# Fitting a minibinder to rice germin-like protein 1-2

The chemical problem at this site on rice germin-like protein 1-2 is how to cover hydrophobic side chains scattered over strands, loops and helices while satisfying the backbone groups and positive charges among them. The structures and binding changes here are all computed from modelled interfaces, not measured.

Target sequence: DSPPLQDICVADLRAATAVDGFPCKPTASVVSDDFFCDAIVQAPSTSNPFGVNSTRATVSAFPGLNTLGLSITRTDLAPGGLNPPHSHPRASELVLVLSGEVMVGFTTAANRLFSKVVREKELFVVPRGLQHFQLNVGAGNASFVAMFDSQSPGLVTPTFALFATQPAMPMEVLAKTFLMGEDEVGAIKSKFAGF

Starting binder, 75 residues: GEEEFLRESARISDDLVALIRRGYDDAERFRRIVERFARLLVDSAGDEDVDYEDFAYLLGYLQLATMFLREAERQ

A model of the two together, with the target as the first chain:
């Protein structure tokens, strides 16, 4: 994100359009609570098939972040839980493990894997735009925070980027990409039809 | 059905996690994990009882397994 030209710009969440963030609300109406957020205090339930749950503190819940080039997400993982491979096109990610043992890894354009088991209070950095994952390799619940150098990091999940686009990715492209018949690709694609 | 899908994908996922904990220099074992995920993916694509979230779960683990397979093959 570009550096700001002012000390504060608390988001006007009612604005109809935004370019690189939200317009600022009037300075006279800015209060201390605009710079406070308790959204990530509680661990959400990980009782689901993925064993993962993420809580984002983005500008909608944390309007003081607007224009500051920062955001934070808390992720909780049940044992064996996975935040599956994904990327953030507009941000690097600094991972701080709050509890447990979390394997964090990313791959490069040369298909090199760099990974590490990261434990409580340890850090790991994921460079901008690279595919990465977090996997709980411990016996108990794990949690970590991800700090981003963008207020809007973006999220690209390969399966949705291929099978859930609007308009739809051409069937021939998908069939050739996966070396599958169009009927089989169509069945996969139909799983995402209502997305 | 959905229960069978979830049970089988959890079994393969547990095997993957165990293999990762042992190290990732055994390309043959990672290849077999990828093949098991791919077979389950193909078998479940037409199953209306398997929703997109369950399917995305499987695809996420399959992608993870391929990352480790590629690294193991490079070594």
């Amino acid at each position: 994100d570009s550096p700001p030209l002012q000390d504060i710009c608390v988001a006007d969440l009612r604005a109809a359009t935004a370019v690189d963030g939200f317009p600022c609300k009037p300075t006279a109406s800015v209060v201390s609570d605009d710079f406070f957020c308790d959204a990530i205090v509680q661990a959400p339930s990980t009782s689901n098939p993925f064993g993962v749950n993420s809580t984002r503190a983005t500008v909608s819940a944390f309007p003081g972040l607007n224009t500051l080039g920062l955001s934070i997400t808390r992720t909780d993982l049940a044992p064996g839980g996975l935040n599956p491979p994904h990327s953030h096109p507009r941000a690097s990610e600094l991972v701080l493990v709050l509890s447990g043992e979390v394997m964090v890894g990313f791959t490069t354009a040369a298909n090199r894997l760099f990974s590490k088991v990261v434990r409580e209070k340890e850090l790991f950095v994921v460079p901008r735009g690279l595919q990465h994952f977090q996997l709980n390799v411990g016996a108990g619940n794990a949690s970590f925070v991800a700090m981003f150098d963008s207020q809007s990091p973006g999220l690209v999940t390969p399966t949705f980027a291929l099978f859930a686009t609007q308009p739809a990715m051409p069937m021939e492209v998908l069939a050739k990409t996966f070396l599958m018949g169009e009927d089989e690709v169509g069945a996969i694609k139909s799983k995402f039809a209502g997305f | 059905g959905e229960e069978e899908f979830l049970r089988e994908s959890a079994r393969i996922s547990d095997d993957l996690v165990a293999l990762i904990r042992r190290g990732y220099d055994d390309a043959e074992r990672f290849r077999r994990i990828v093949e098991r995920f791919a077979r389950l993916l193909v078998d479940s694509a037409g199953d209306e009882d398997v929703d997109y979230e369950d399917f995305a779960y499987l695809l996420g683990y399959l992608q993870l397994a391929t990352m480790f397979l590629r690294e193991a093959e490079r070594q």

The binder has three helices, with helix 3 making most of the contacts. Each mutant is built on the current lead and compared with it.

## Helix 3 and the strand surface

The predicted binding change for A27P, Q63H and L64V is an increase, making this mutant the current lead. The binder's smaller Val64 keeps target Leu82 and Phe133 and adds Pro85, which suggests a closer fit. Binder His63 stays on target Pro85 but loses glutamine's hydrogen bond to Gln131, while binder Pro27 makes no lasting contact. The credit cannot be divided among the swaps.

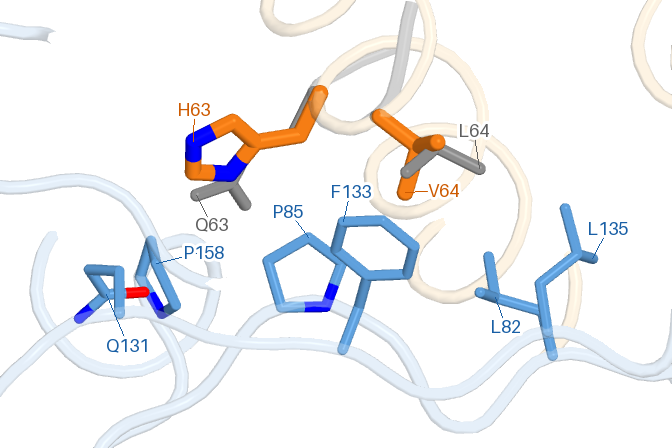
L64V and Q63H, with old side chains gray, new ones orange, and target residues including Leu82, Pro85 and Phe133 blue. Only one of the repeated predictions is pictured each time, with dashes for its possible hydrogen bonds; the text follows the consensus of the predictions, so the two can differ.

The modelled complex with Y57M, V64F, M67L and F68S is likely looser than with the current lead. Binder Ser68 gives up phenylalanine's contacts with target Met103, Leu113 and Phe133. Binder Leu67 loses target Pro85 and Leu113, and binder Met57 loses target Val52. The new Phe64 reaches target Leu135, but apparently that cannot repay so much uncovered hydrophobic surface.

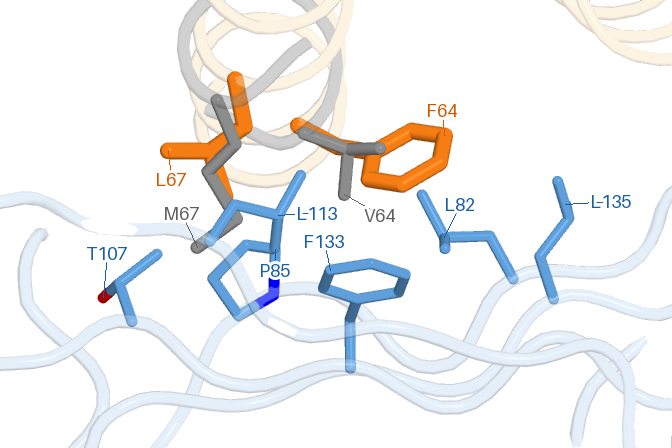
V64F and M67L beside target Pro85, Thr107, Leu113 and Phe133.

Introduce V42W, A45I, H63I and E71M and you get no real shift in predicted binding. On binder helix 2, Trp42 reaches target Glu184, while the new Ile45 trades target Ile188 for a backbone hydrogen bond to Lys191. Binder Ile63 and Met71 keep target Pro85 and Leu113 respectively, so the added hydrophobicity seems largely to cover the same ground. The swaps are dropped.

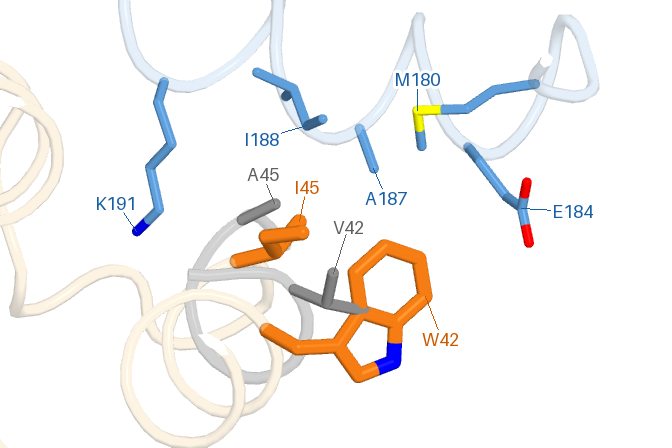
A45I and V42W near target Glu184, Ala187, Ile188 and Lys191.

The computed affinity of the A45S, L58I and V64L mutant comes out behind the current lead. Binder Ser45 makes the same trade as Ile45 did, and binder Ile58 loses a faint contact with target Phe50. Leucine at binder position 64 adds target Leu135, as phenylalanine did. Both enlargements occur in poorer mutants, hinting that valine suits this spot.

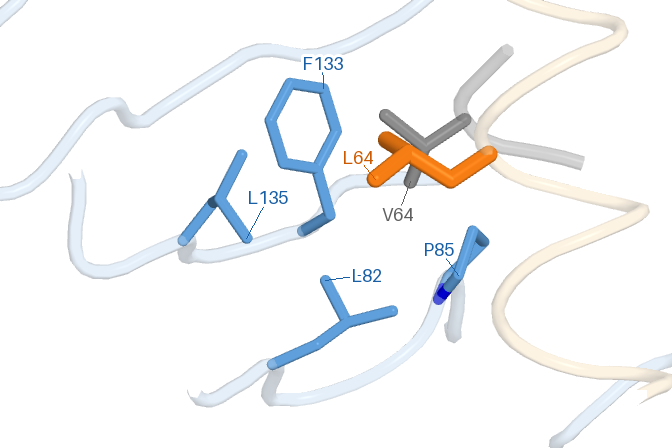
V64L among target Leu82, Pro85, Phe133 and Leu135.

## Contacts across the target's helices and strands

The V17L, F55I, L59S and R74K mutant is predicted to bind far less strongly. It has no reliable modelled placement, so only the old contacts can be read. Binder Val17 rests on target Leu135 and Val137, binder Phe55 on target Ile188 and Lys191, and binder Leu59 on target Thr159. Disturbing these together plausibly undermines the interface, while R74K leaves a positive charge in place.

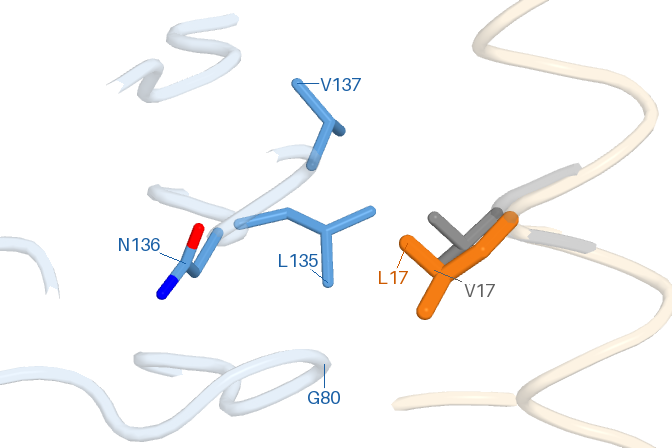
V17L with target Gly80, Leu135 and Val137.

Introduced into the binder, A56G, Y57I and F68L give a predicted affinity that is roughly conserved, and the current lead stays. Binder Gly56 loses alanine's packing against target Phe160 and only grazes Phe192. Binder Ile57 keeps just Phe50 on the target, and binder Leu68 just Met103. New contacts, including binder Ile20 against target Met103 and Val137, may compensate.

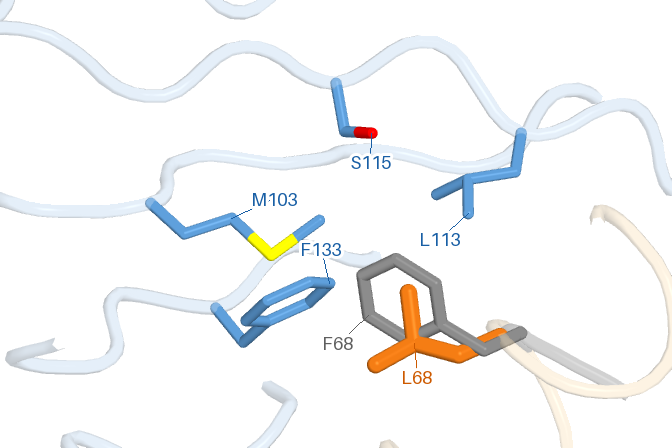
F68L facing target Met103, Leu113 and Phe133.

For A56I with Y61T, the computed change in binding is a decrease. Binder Ile56 extends alanine's contacts to target Phe50 and Phe195. However, binder Tyr61 lies against target Phe50 and Leu82 and hydrogen bonds to the Gly80 backbone, whereas threonine merely brushes Leu82. Its hydroxyl probably sits on too short a side chain to do tyrosine's job.

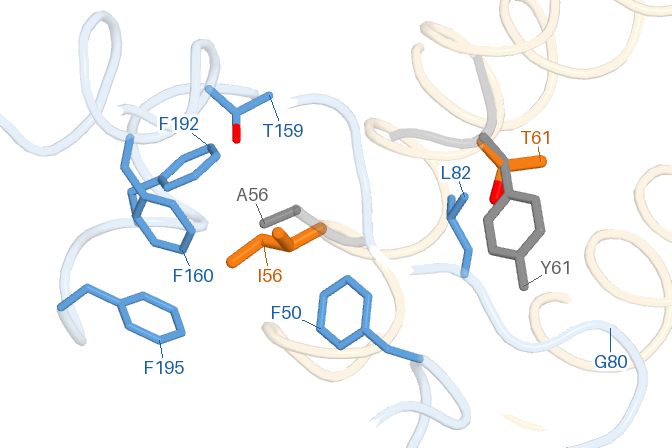
A56I and Y61T with target Phe50, Gly80, Leu82 and Phe160.

## Around the target's Gly80

With S13R and Y57M, the complex is predicted to be far tighter, and this becomes the current lead. Binder Ser13 has no stable partner, but arginine is long enough to lie against target Gly80. Binder Met57 keeps target Phe50 and Pro84 while losing Val52. The new reach from helix 1 is a tempting explanation, since glycine leaves its backbone accessible, though neither swap is tested alone.

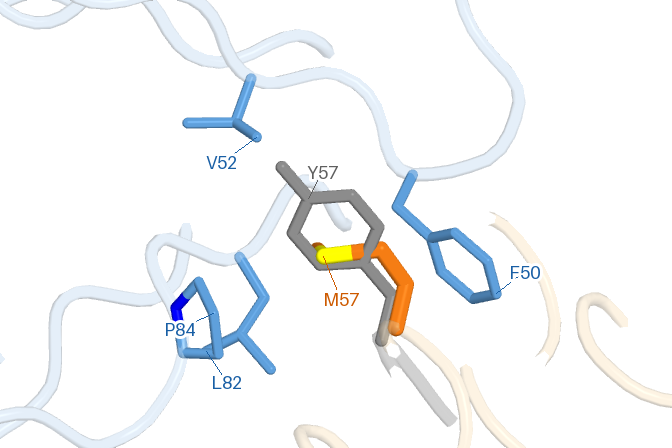
Y57M beside target Phe50, Val52 and Pro84.

Make Y61T, H63L, R70N and R74D and you get a steep decline in predicted binding. Binder Thr61 touches target Leu82 but again loses Phe50 and the Gly80 hydrogen bond, and binder Leu63 loses histidine's contact with target Pro158. Binder Asn70 bonds to the target's Asn111 backbone, and R74D removes a positive charge beside target Arg112. Those attractive features do not rescue the mutant.

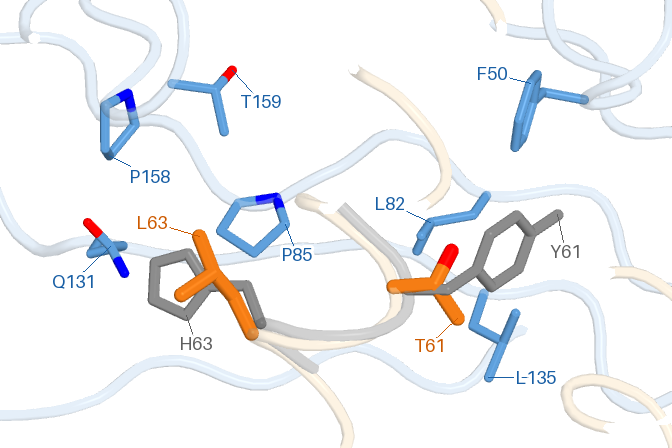
Y61T and H63L with target Phe50, Leu82, Pro85 and Pro158.

Set against the current lead, the I20F, D47Q, Y61L and E71F mutant comes out far behind in modelled affinity. Its bound arrangement is uncertain, so any cause is inferred. Leucine lacks binder Tyr61's hydroxyl, and phenylalanine cannot reproduce binder Glu71's salt bridge to target Arg112 or its hydrogen bond to the Leu113 backbone. Binder Phe20 might also crowd target Met103. Binder Asp47 bonds to target Lys191 through its backbone, which glutamine could in principle still do.

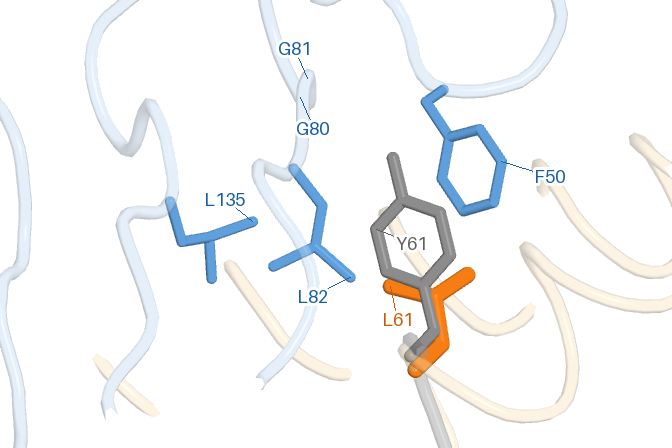
Y61L near target Phe50, Gly80 and Leu82.

## The target's Met103 and Phe50 patches

The I20V and E48P mutant is expected to bind about as strongly as the current lead, and is not kept. Shortening binder Ile20 leaves only glancing contacts with target Met103, Leu135 and Val137, while binder Pro48 just grazes target Lys191. Binder Tyr24 may make up the difference by meeting target Leu113 and hydrogen bonding to Ser115.

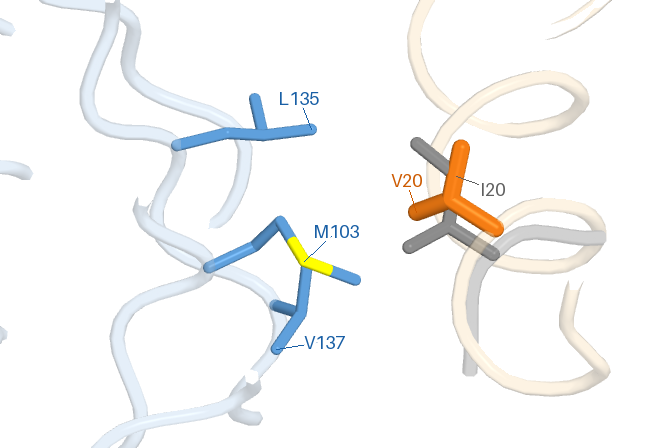
I20V with target Met103, Leu135 and Val137.

Together, R13S, Y52T, M57I and F68L give a predicted affinity that is compromised. Binder Ser13 loses target Gly80, and binder Leu68 loses target Leu113 and Phe133. The salt bridge from binder Glu71 also disappears. Binder Ile57 keeps methionine's partners, and binder Thr52 adds target Lys191 and Phe192, so the other swaps look more suspect.

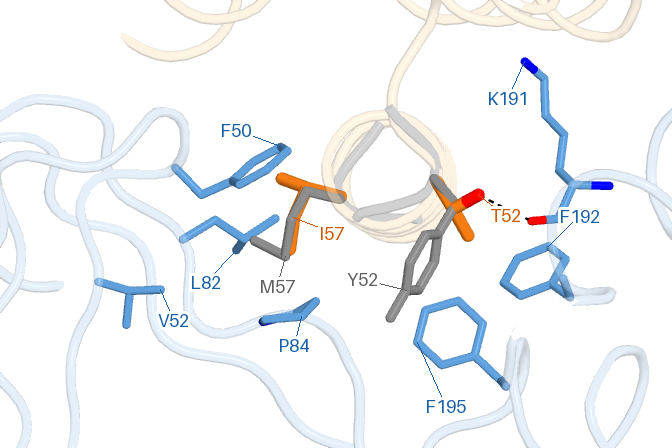
Y52T and M57I with target Phe50, Pro84, Lys191 and Phe195.

The predicted binding change for F30L, M57Y, H63Q and F68L is essentially none, so the current lead stands. Binder Tyr57 exchanges target Pro84 for packing and a backbone hydrogen bond at Pro49. Binder Gln63 loses target Pro158, binder Leu68 keeps only target Met103, and binder position 30 stays off the interface. That tyrosine can return here suggests binder Arg13 matters more than Met57 in their joint gain.

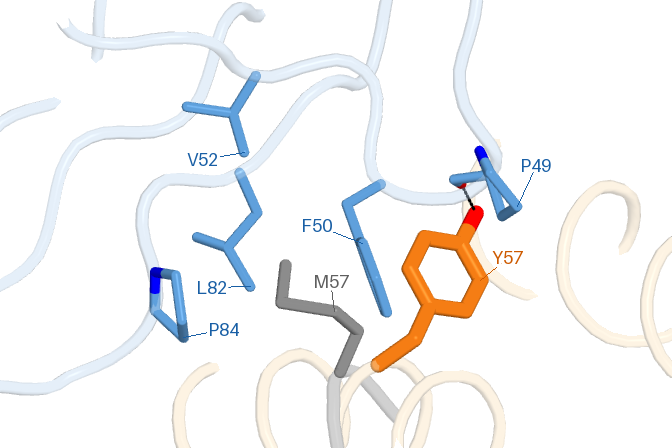
M57Y beside target Pro49, Phe50 and Pro84.

The modelled complex bearing L19A, P27V, H63Q and F68L is likely looser. Binder positions 63 and 68 lose the same contacts as in the previous mutant, and positions 19 and 27 have no lasting target contact before or after. The contacts therefore do not explain the difference well. An effect on the binder's own fold is possible.

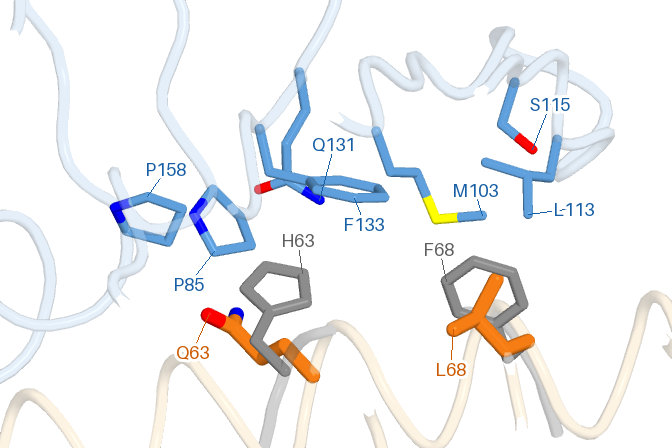
F68L and H63Q with target Pro85, Met103, Phe133 and Pro158.

## The target's C terminus and Pro49 loop

Introduce A10Q, E48P, Y52R and L58A and you get a slight improvement in predicted binding, enough to make a new current lead. Binder Arg52 keeps tyrosine's contact with target Phe195, adds Lys191 and hydrogen bonds to the Ala193 backbone, as suits a long chain with a polar tip. Binder Pro48 brushes target Lys191, while binder Gln10 and Ala58 have no persistent partners. No single swap can claim this small gain.

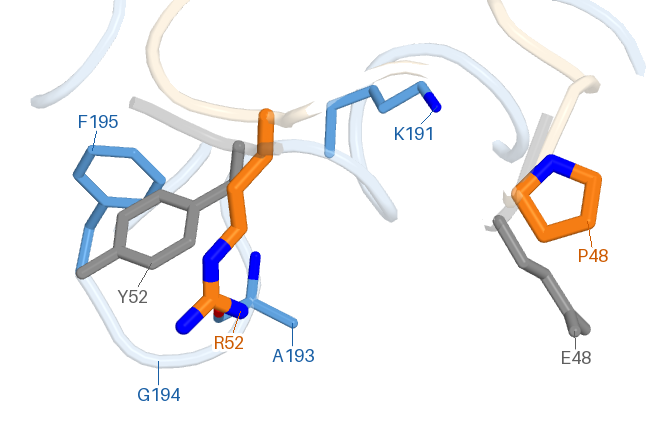
Y52R and E48P near target Lys191, Ala193 and Phe195.

The computed affinity of the I20V and R52T mutant comes out about even, and the current lead is retained. Binder Val20 still meets target Met103. Binder Thr52 hydrogen bonds to the backbone of target Lys191 instead of Ala193, keeps Phe195 and adds Phe192. This edge seems to accept more than one way of combining packing with a hydrogen bond.

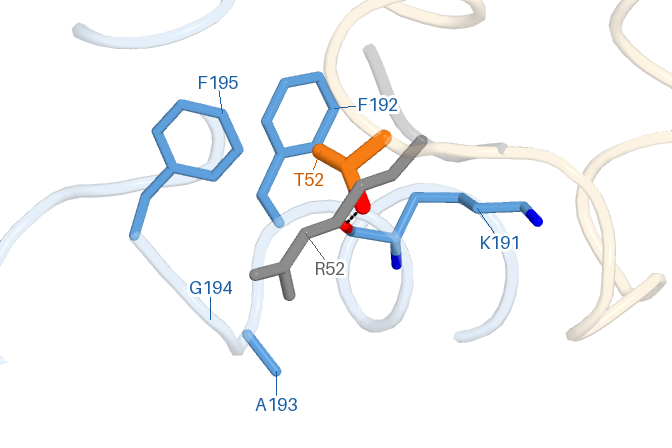
R52T with target Lys191, Phe192, Ala193 and Phe195.

The L6V and S9A mutant is predicted to bind more strongly, and both swaps are kept. Neither binder position has a stable contact beforehand, but Val6 now meets target Pro49 and Ala9 meets target Phe50. Binder Gln10 also settles against that phenylalanine. Small nonpolar side chains may let helix 1 approach the loop, and alanine generally favors a helix more than serine does.

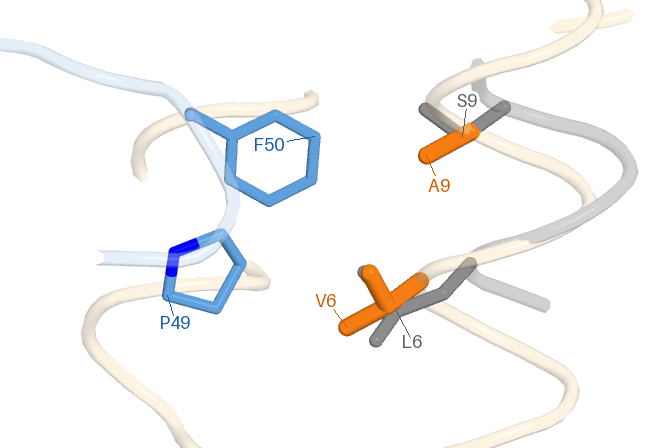
L6V and S9A against target Pro49 and Phe50.

## The whole interface

That last mutant is the best design overall, predicted to bind far better than the start. It carries L6V, S9A, A10Q, S13R, A27P, E48P, Y52R, Y57M, L58A, Q63H and L64V.

Final sequence: GEEEFVREAQRIRDDLVALIRRGYDDPERFRRIVERFARLLVDSAGDPDVDREDFAMALGYLHVATMFLREAERQ

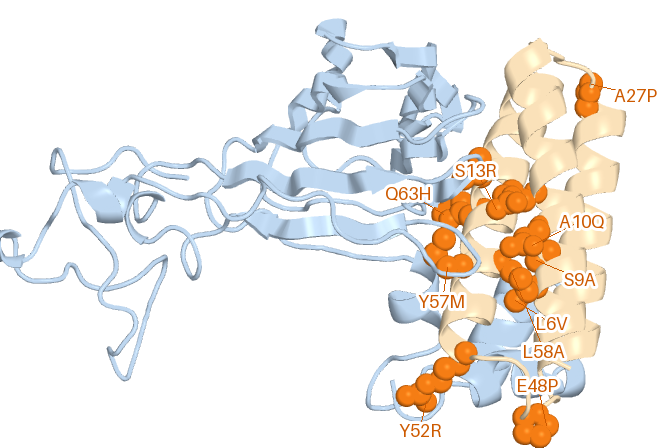
The final complex, with the target pale blue, the binder pale orange and side chains that differ from the start as orange spheres.

Because the swaps come in groups, preferences at single positions remain inferences. The predictions favor a largely hydrophobic face on binder helix 3, with compact Val64 over target Leu82, Pro85 and Phe133, and binder Met67 and Phe68 covering the neighboring strands. Binder Tyr61 supplies both a ring for packing and a hydroxyl for the target's Gly80 backbone, while binder Phe55 and Leu59 cover the target's helices.

Around that core, the predictions favor small nonpolar residues at binder positions 6 and 9, arginine at 13, and glutamate at 71 facing target Arg112, although methionine at 71 passes in one combination. Binder positions 52, 57 and 63 look more permissive, and valine can replace Ile20.

On the binder, the predictions argue against replacing Tyr61, enlarging Val64, or putting serine at 59 or 68. Leucine at 68 is sometimes tolerated but never accompanies a gain. Avoid giving up established packing for a new contact, since several mutants add contacts and still lose predicted affinity.